# Fitting a nanobody to the YcgL domain protein VP0875

The surface we are studying belongs to VP0875, a YcgL domain-containing protein from Vibrio parahaemolyticus. It includes a strand with backbone groups available for hydrogen bonding, a proline-rich loop following that strand, and a helix bearing charged and polar side chains. Our binder, a nanobody of 123 residues, covers it with the loops CDR1, CDR2 and CDR3.

Target sequence: MLCSIYKSSKKEGTYLYIPKKDDFSQVPDTLMQMFGKPIPVMTIKLDGRKLAQVDIEKVKASLQNDGFFLQVPPPPENLLEKYKEQKAQQKNEQ

Starting nanobody: EVQLVESGGGLVQAGGSLRLSCAASGFTVSDSLTGWYRQAPGKQRVVVASIAYLGLTLYSNSVKGRFTISRDNAKNTVYLQMNSLKPEDTAVYYCAKSDTYGIGLTAALYDYWGQGTQVTVSS

Predicted complex (target, then binder):
């Protein structure tokens, strides 16, 4: 199964998968308003691939049944821990 | 352990309203993809609405404009406000939660399901 991947112009870390390049007709209007202008990233074949942050079978099912899949970044559960890690990384690079 | 407990179902006449509640435990609704699905007798479970942690809501075309999904983060509860009910809305309504960082309507995205609450709309 082929899919085309677009990056959100408004929301960092947010990616839209659709089964047909440049065909956003199946994507809800409210999602497109949140997503902004789609920035093309790539077209890939999903079969036999491993995606870093999503179950490929869930993506395939969403493309087949909904005509899209929206990948969103994980919630910021430990903002203090992420801040501490960023500061530590900056120190180590100095 | 993830648990989802639906309530608020019942018998209502066509044109009426009901509000369903989904009390969640074992996860935070504000950080998750959750949704409402329904299953009429002898039919497949179909999507009603979903809500993502970013607050984005999606609806099936059959309920758009009549149903509203929302959440109360302090109570860790997801709601479905059902207005202008029709006999074809009669079904068992299920609350669901996904482990996926995404949004969509397909039941295949959802990993945890409640026991369901019956909604019956009489003509």
């Amino acid at each position: 199964m082929l899919c085309s991947i677009y990056k959100s112009s408004k929301k960092e870390g947010t990616y839209l998968y659709i089964p047909k390049k440049d065909d956003f007709s199946q994507v809800p209007d409210t999602l497109m308003q949140m997503f902004g202008k789609p920035i093309p990233v790539m077209t890939i074949k999903l079969d036999g691939r491993k995606l870093a942050q999503v179950d490929i079978e869930k993506v395939k099912a969403s493309l087949q049944n909904d005509g899209f899949f929206l990948q969103v970044p994980p919630p910021p559960e430990n903002l203090l821990e992420k801040y501490k890690e960023q500061k530590a990384q900056q120190k180590n690079e100095q | 352990e993830v648990q989802l407990v639906e309530s608020g179902g019942g018998l209502v006449q066509a044109g009426g309203s009901l509000r369903l509640s989904c009390a969640a435990s074992g996860f935070t609704v504000s950080d998750s993809l959750t949704g409402w699905y329904r299953q009429a007798p002898g039919k497949q479970r179909v999507v009603v609405a979903s809500i993502a942690y970013l607050g984005l809501t999606l609806y099936s075309n059959s309920v758009k404009g009549r149903f509203t999904i929302s959440r109360d983060n302090a109570k860790n509860t997801v709601y479905l406000q059902m207005n202008s009910l029709k006999p074809e809305d009669t079904a068992v309504y299920y609350c669901a939660k996904s482990d996926t960082y995404g949004i969509g309507l397909t039941a295949a995205l959802y990993d945890y399901w409640g026991q369901g609450t019956q909604v019956t709309v009489s003509s």

Residues are numbered sequentially along each chain, without an antibody numbering scheme. At the start, CDR3 lies along the target's strand, F69 to V72, and reaches its helix at K58, N65 and D66. CDR2 touches target residues including P28, M34 and P73, while CDR1 meets target P75.

Every structure and effect on binding here is a computed estimate, and none has been measured. We compare each mutant with the current lead, the best design so far.

## 1. A52S and Y53N

Is predicted binding impaired by A52S and Y53N, both in CDR2?

Result: Not at all; it is enhanced, and this mutant becomes the current lead. Asparagine keeps the tyrosine's hydrogen bond to the backbone of target P73 but gives up its packing against V72 and P73. Binder residue 52 has no steady contact either way, while binder L58 gains target L31. We cannot divide the credit between the mutations.

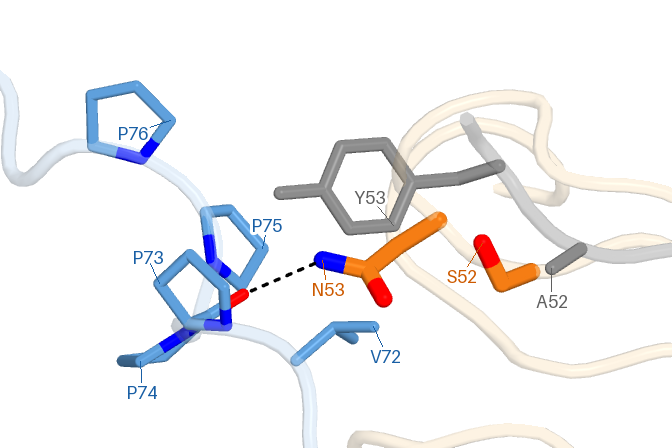
Y53N and A52S near target V72 to P76, with old side chains gray, new ones orange and target residues blue. The close-ups each come from a single predicted structure, whose polar contacts are dashed; some don't hold up in repeat predictions, and the text doesn't count them.

## 2. I103L

Does I103L, in CDR3, lose or gain affinity relative to the current lead?

Result: It gains slightly in predicted affinity, and we carry it forward. Both isomers rest against target L70 and share a backbone hydrogen bond with it. Leucine loses the contact with target L31, so the contacts do not explain this small gain.

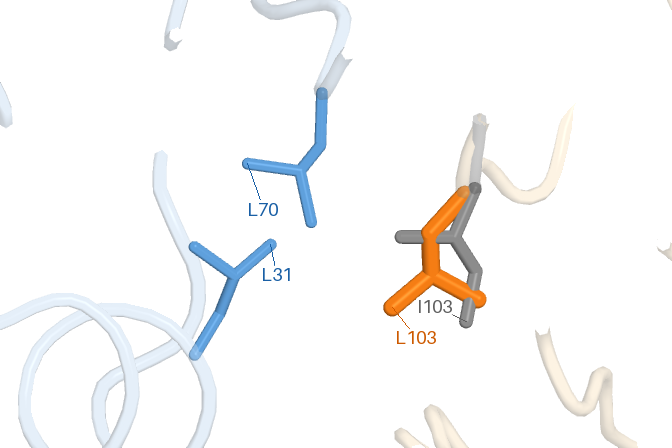
I103L beside target L31 and L70.

## 3. T100I

So if we introduce T100I in CDR3, does binding go down?

Result: No, predicted binding holds about steady, and the lead stays. Threonine hydrogen-bonds to target K58 and touches target F69, whereas isoleucine packs against both. Nonpolar contact with the lysine's long chain may compensate for the lost bond.

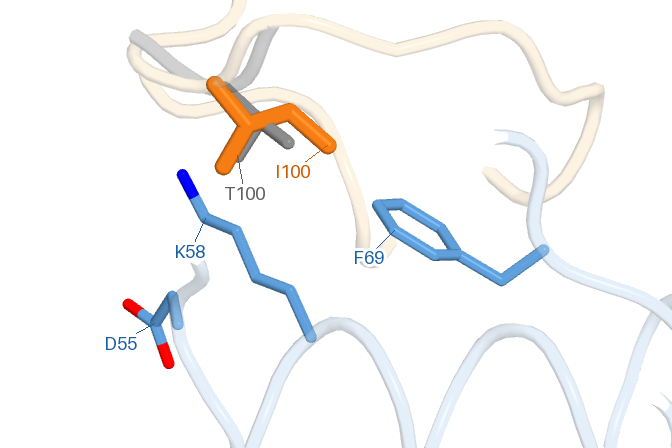
T100I with target D55, K58 and F69.

## 4. N53F, L58H, L103F and T106S

Is the effect of N53F and L58H in CDR2, with L103F and T106S in CDR3, positive, negative or null?

Result: Strongly negative for predicted affinity, so we keep none of them. F53 trades the hydrogen bond to target P73 for packing against V72 and P75. The more polar H58 retains target P28 but loses the hydrophobic L31 and F68. F103 adds target L31, while the smaller S106 keeps its hydrogen bonds but stops packing against target S62 and D66. Any of these losses could contribute.

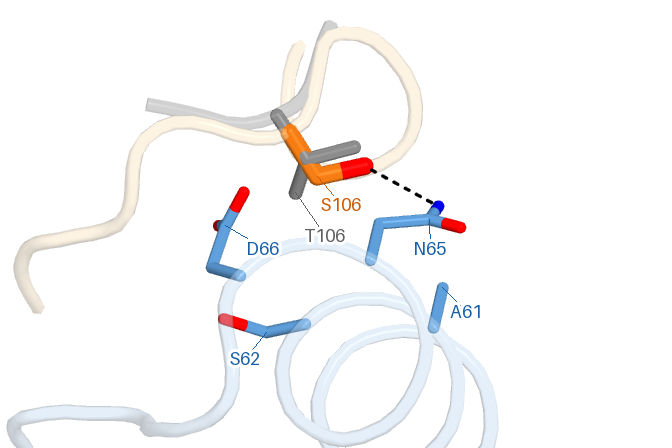
T106S with target A61, S62, N65 and D66.

## 5. D31N

Is binding impaired by D31N in CDR1?

Result: No, it is predicted to be preserved, and the lead is unchanged. Both side chains lie against target P75, a contact that apparently has no need of a negative charge.

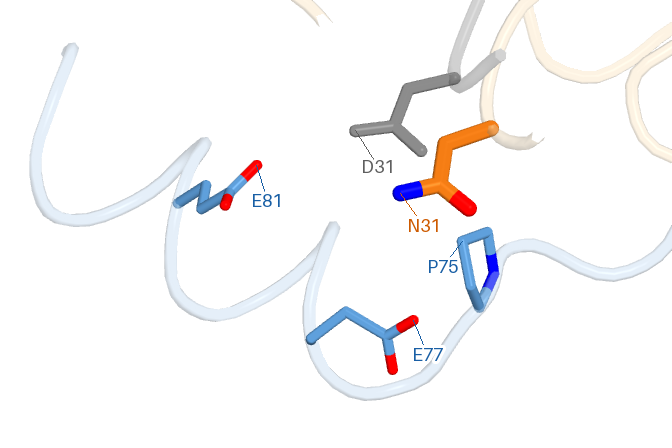
D31N near target P75, E77 and E81.

## 6. D31N, S32H, L54N and T100I

Can you tell me whether combining D31N, S32H, L54N and T100I, across all three loops, loses or gains affinity?

Result: It gains predicted affinity and becomes the current lead. N31 still touches target P75, and residue 32 still has no steady partner. N54 keeps target V72 but releases P73, and I100 again replaces the hydrogen bond to target K58 with packing. Since D31N and T100I are each neutral alone, we may suspect S32H, L54N or a joint effect, though the contacts do not settle it.

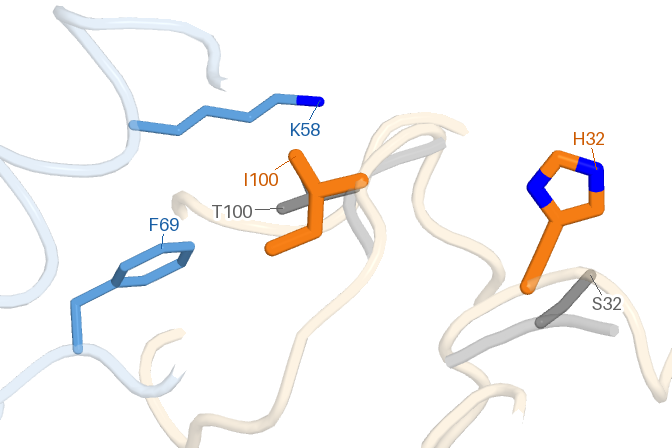
T100I and S32H, shown with target K58 and F69.

## 7. L103W and T106N

If we put L103W and T106N into CDR3, does binding go down?

Result: Yes, predicted binding drops sharply, and the lead stands. Tryptophan preserves the contacts with target L70. N106 adds a hydrogen bond to the backbone of target A61 but loses packing against S62 and D66. Meanwhile, binder L58 comes away from target P28, L31 and F68. The larger side chains may unsettle the overall fit, but we cannot blame either alone.

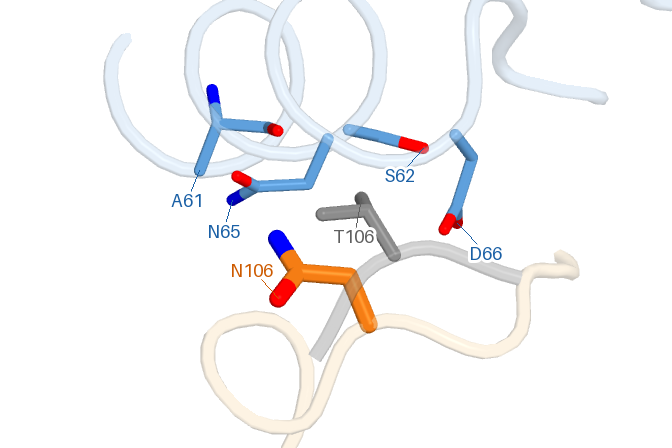
T106N beside target A61, S62, N65 and D66.

## 8. N31L and N53I

Is the effect of N31L in CDR1 and N53I in CDR2 positive, negative or null?

Result: About null for predicted affinity, so neither is adopted. The new leucine still meets target P75. Isoleucine cannot make the side-chain hydrogen bond to target P73, but it lies against V72, P74 and P75, perhaps an even exchange on this nonpolar surface.

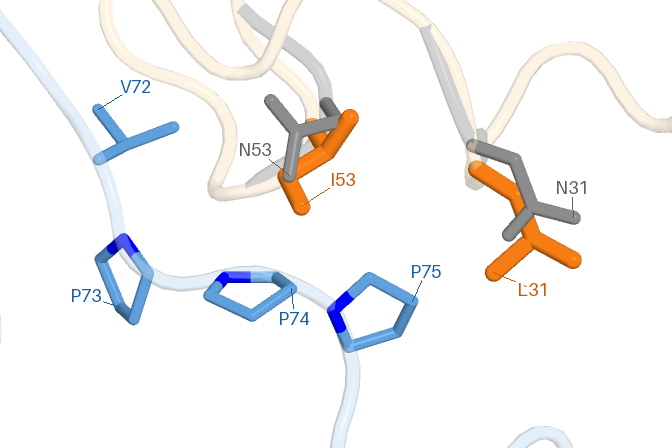
N53I and N31L along target V72 to P75.

## 9. N53Y

Is binding impaired by N53Y, which restores the starting tyrosine?

Result: Yes, predicted binding is severely impaired, and N53 stays. Tyrosine keeps the hydrogen bond to target P73 and adds packing from V72 to P75. Elsewhere, binder N54 loses target V72, and binder T106 stops packing against target N65. These shifts hardly explain so large a drop, but we learn that touching more of the target need not help.

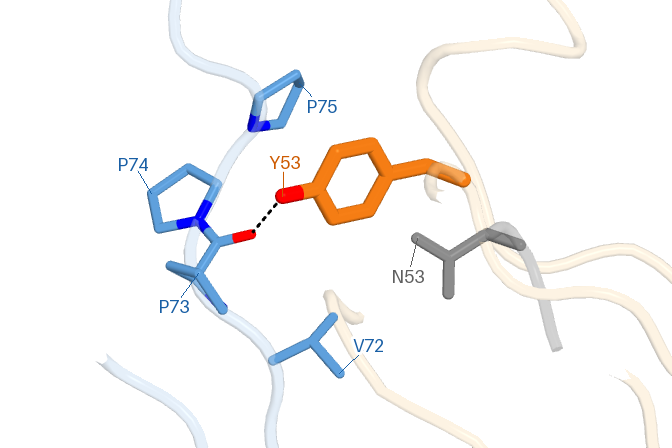
N53Y along target V72 to P75.

## 10. T34M

Would you say T34M, in CDR1, loses or gains affinity?

Result: It gains predicted affinity and becomes the current lead. Neither side chain steadily touches the target, so the effect is probably indirect, perhaps through how CDR3 is supported. Binder Y101 now packs against target V72. Binder T106 reaches target A61 and exchanges packing against D66 for a further hydrogen bond to it, while binder L58 loses target F68.

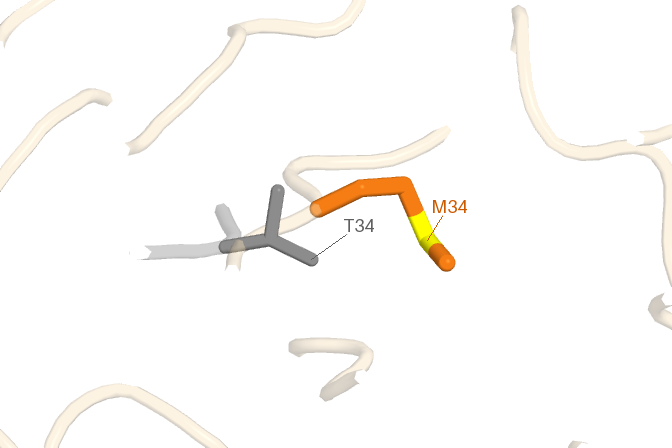
T34M, with no target residue near enough to be drawn.

## 11. L105A

So if we introduce L105A in CDR3, does binding go down?

Result: Yes, predicted binding drops, and we retain leucine. The hydrogen bond to target D66 survives, as it comes from the binder's backbone. However, neighboring T106 loses its contact with target A61 and its side-chain bond to D66, suggesting that leucine helps position the loop.

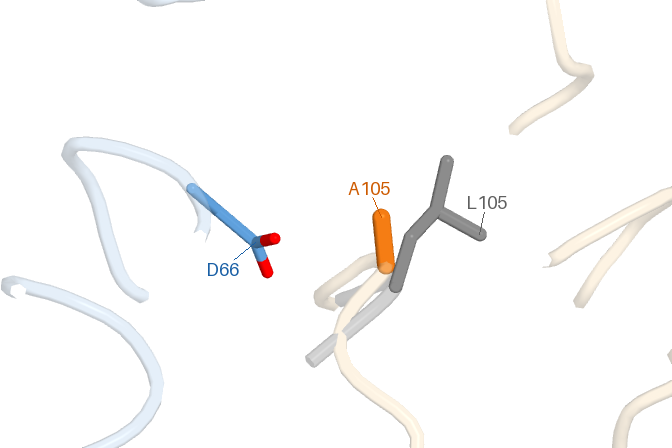
L105A beside target D66.

## 12. N53W, N54W, I100W and Y101L

Is the effect of N53W and N54W in CDR2, with I100W and Y101L in CDR3, positive, negative or null?

Result: Strongly negative for predicted affinity, and the lead stays. W53 keeps the bond to target P73 and spreads over P74 to P76, while W54 firms up a marginal contact with target V72 and P73. W100 leaves target F69 for V54 and D55, retaining K58. L101 keeps its backbone bond to target V72 but loses P75. The lost F69 and P75 contacts are plausible causes, though neither is isolated here.

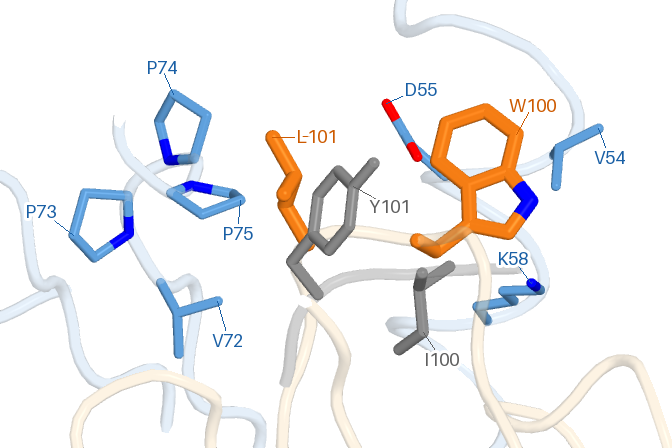
Y101L and I100W with target V54, D55, K58 and V72 to P75.

## 13. I100S

Is binding impaired by I100S in CDR3?

Result: Yes, the predicted impairment is large, so I100 remains. Serine hydrogen-bonds to target K58, as threonine does, but no longer reaches F69. Binder Y101 and T106 also lose contacts. Threonine and isoleucine both touch that aromatic ring and fare alike, so we can infer that packing there matters more than the hydrogen bond.

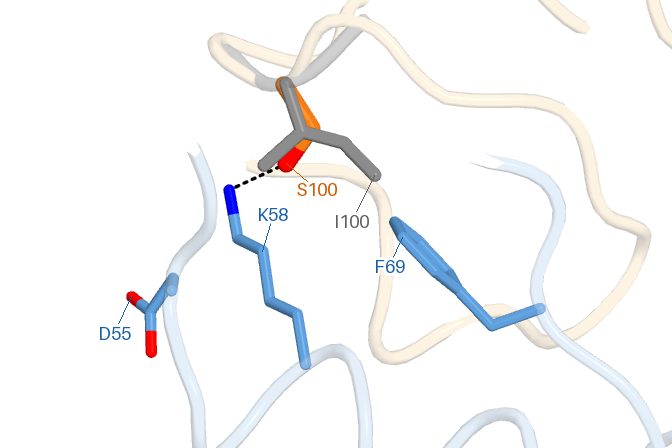
I100S with target D55, K58 and F69.

## 14. N31I, S52R, N53M and Y101V

Can you tell me whether the mutant carrying N31I, S52R, N53M and Y101V loses or gains affinity?

Result: It loses a great deal of predicted affinity and is set aside. In the lead, these positions face the target from V72 to P75, with S52 only grazing it. The mutant cannot be placed reliably on the target, so we have no new contacts from which to explain the loss.

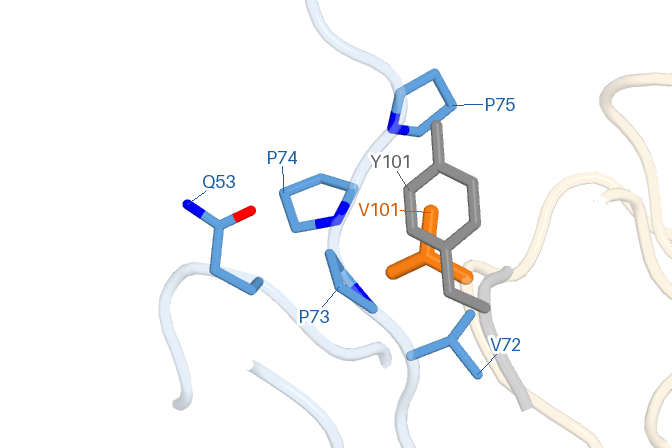
Y101V with target Q53 and V72 to P75.

## 15. N53W

If we introduce N53W by itself, does binding go down?

Result: No, predicted binding holds about steady, and the lead is unchanged. Tryptophan, also a hydrogen-bond donor, maintains the bond to the backbone of target P73 and adds packing against P74, P75 and P76. Bulk alone therefore seems not to explain tyrosine's result, and N53W alone is unlikely to account for mutant 12.

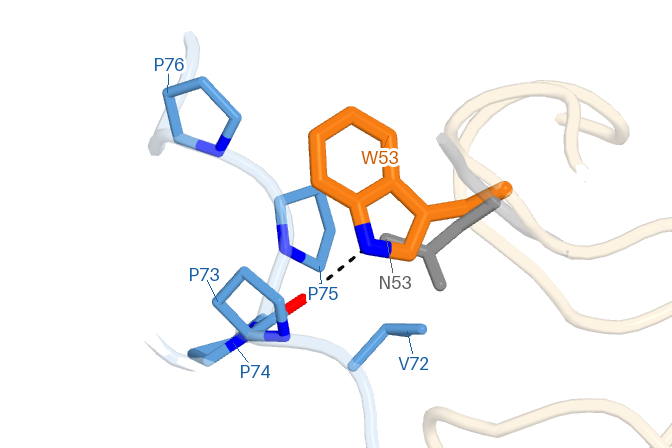
N53W along target V72 to P76.

## 16. D111Q

Is the effect of D111Q, in CDR3, positive, negative or null?

Result: Negative for predicted affinity, so we keep aspartate. Its salt bridge with target K58 gives way to simple packing by the neutral glutamine. The lost charge pairing is the likely cause, although the contacts of binder Y101 and T106 also change.

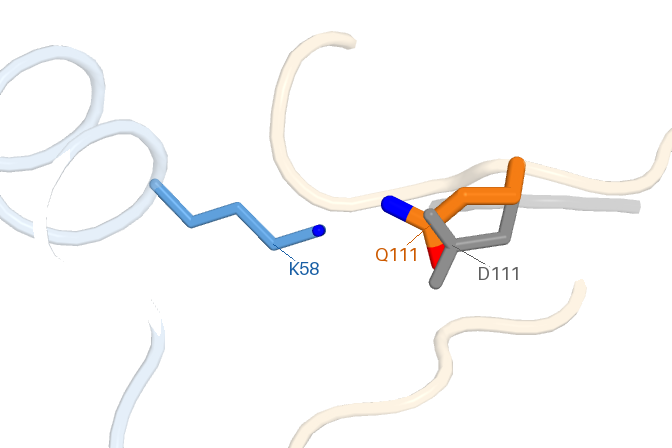
D111Q beside target K58.

## 17. N31D, N53Y, N54L and L103I

Is binding impaired by N31D, N53Y, N54L and L103I, all returns to starting residues?

Result: Yes, predicted binding is greatly impaired, and the lead stands. The nanobody shifts on the target, and L54 meets target M34 instead of brushing V72 and P73. D31 keeps target P75, Y53 adds packing against target V72 and P75, and I103 adds target V72. N53Y is a reasonable suspect given mutant 9, but the others may contribute.

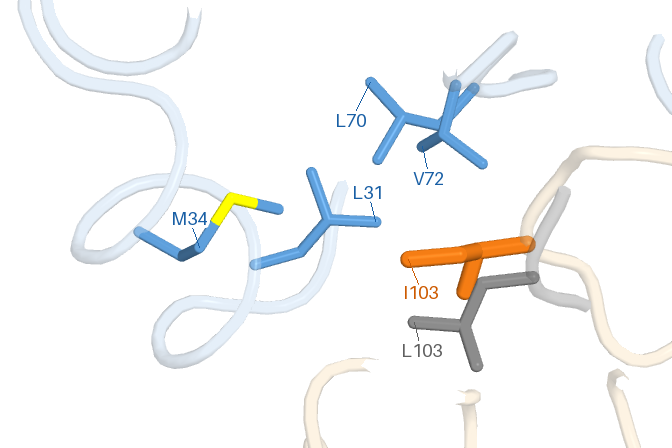
L103I with target L31, M34, L70 and V72.

## 18. N31D

Does N31D alone, in CDR1, lose or gain affinity?

Result: Neither gain nor loss is predicted, and the lead keeps N31. Aspartate maintains the contact with target P75. It also puts a negative charge near target E77, apparently at little cost.

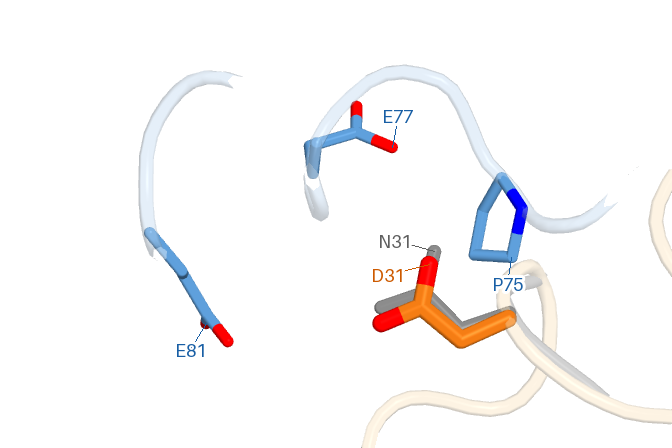
N31D near target P75, E77 and E81.

## What this target wants from a binder

The best design is mutant 10, which carries D31N, S32H, T34M, A52S, Y53N, L54N, T100I and I103L. It is predicted to bind far better than the start, and its interface is modelled with confidence.

Final nanobody: EVQLVESGGGLVQAGGSLRLSCAASGFTVSNHLMGWYRQAPGKQRVVVASISNNGLTLYSNSVKGRFTISRDNAKNTVYLQMNSLKPEDTAVYYCAKSDIYGLGLTAALYDYWGQGTQVTVSS

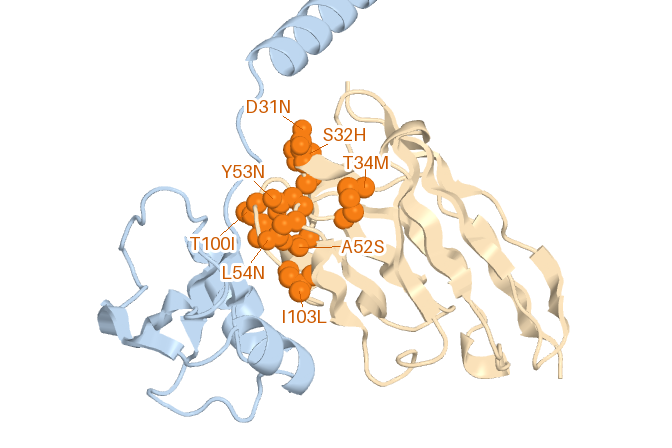
The whole final complex, with the target pale blue, the binder pale orange and side chains that differ from the start as orange spheres.

The predictions favor an interface carried by CDR3. Binder Y101 and L103 pair their backbones with target V72 and L70, and Y101 also covers target P74 and P75. Leucine has a slight edge over isoleucine at 103. Position 100 needs a side chain that reaches target F69, such as isoleucine or threonine. Binder L109 shares that patch, and a negative charge at 111 is favored opposite target K58. Along the target's helix, binder T106 supplies hydrogen bonds to N65 and D66.

Support away from direct side-chain contact also seems to count: leucine is favored over alanine at binder position 105, and methionine over threonine at 34. In CDR2, L56 and L58 offer nonpolar surfaces to target M34 and P28. Binder position 53 accepts asparagine or tryptophan, and position 31 accepts asparagine or aspartate.

The predictions argue against N53Y, I100S, L105A and D111Q, each unfavorable alone. Replacing binder L58, Y101 or T106, or placing an aromatic residue at 103, also calls for caution, although those mutations appear only in combinations and their individual costs remain unknown.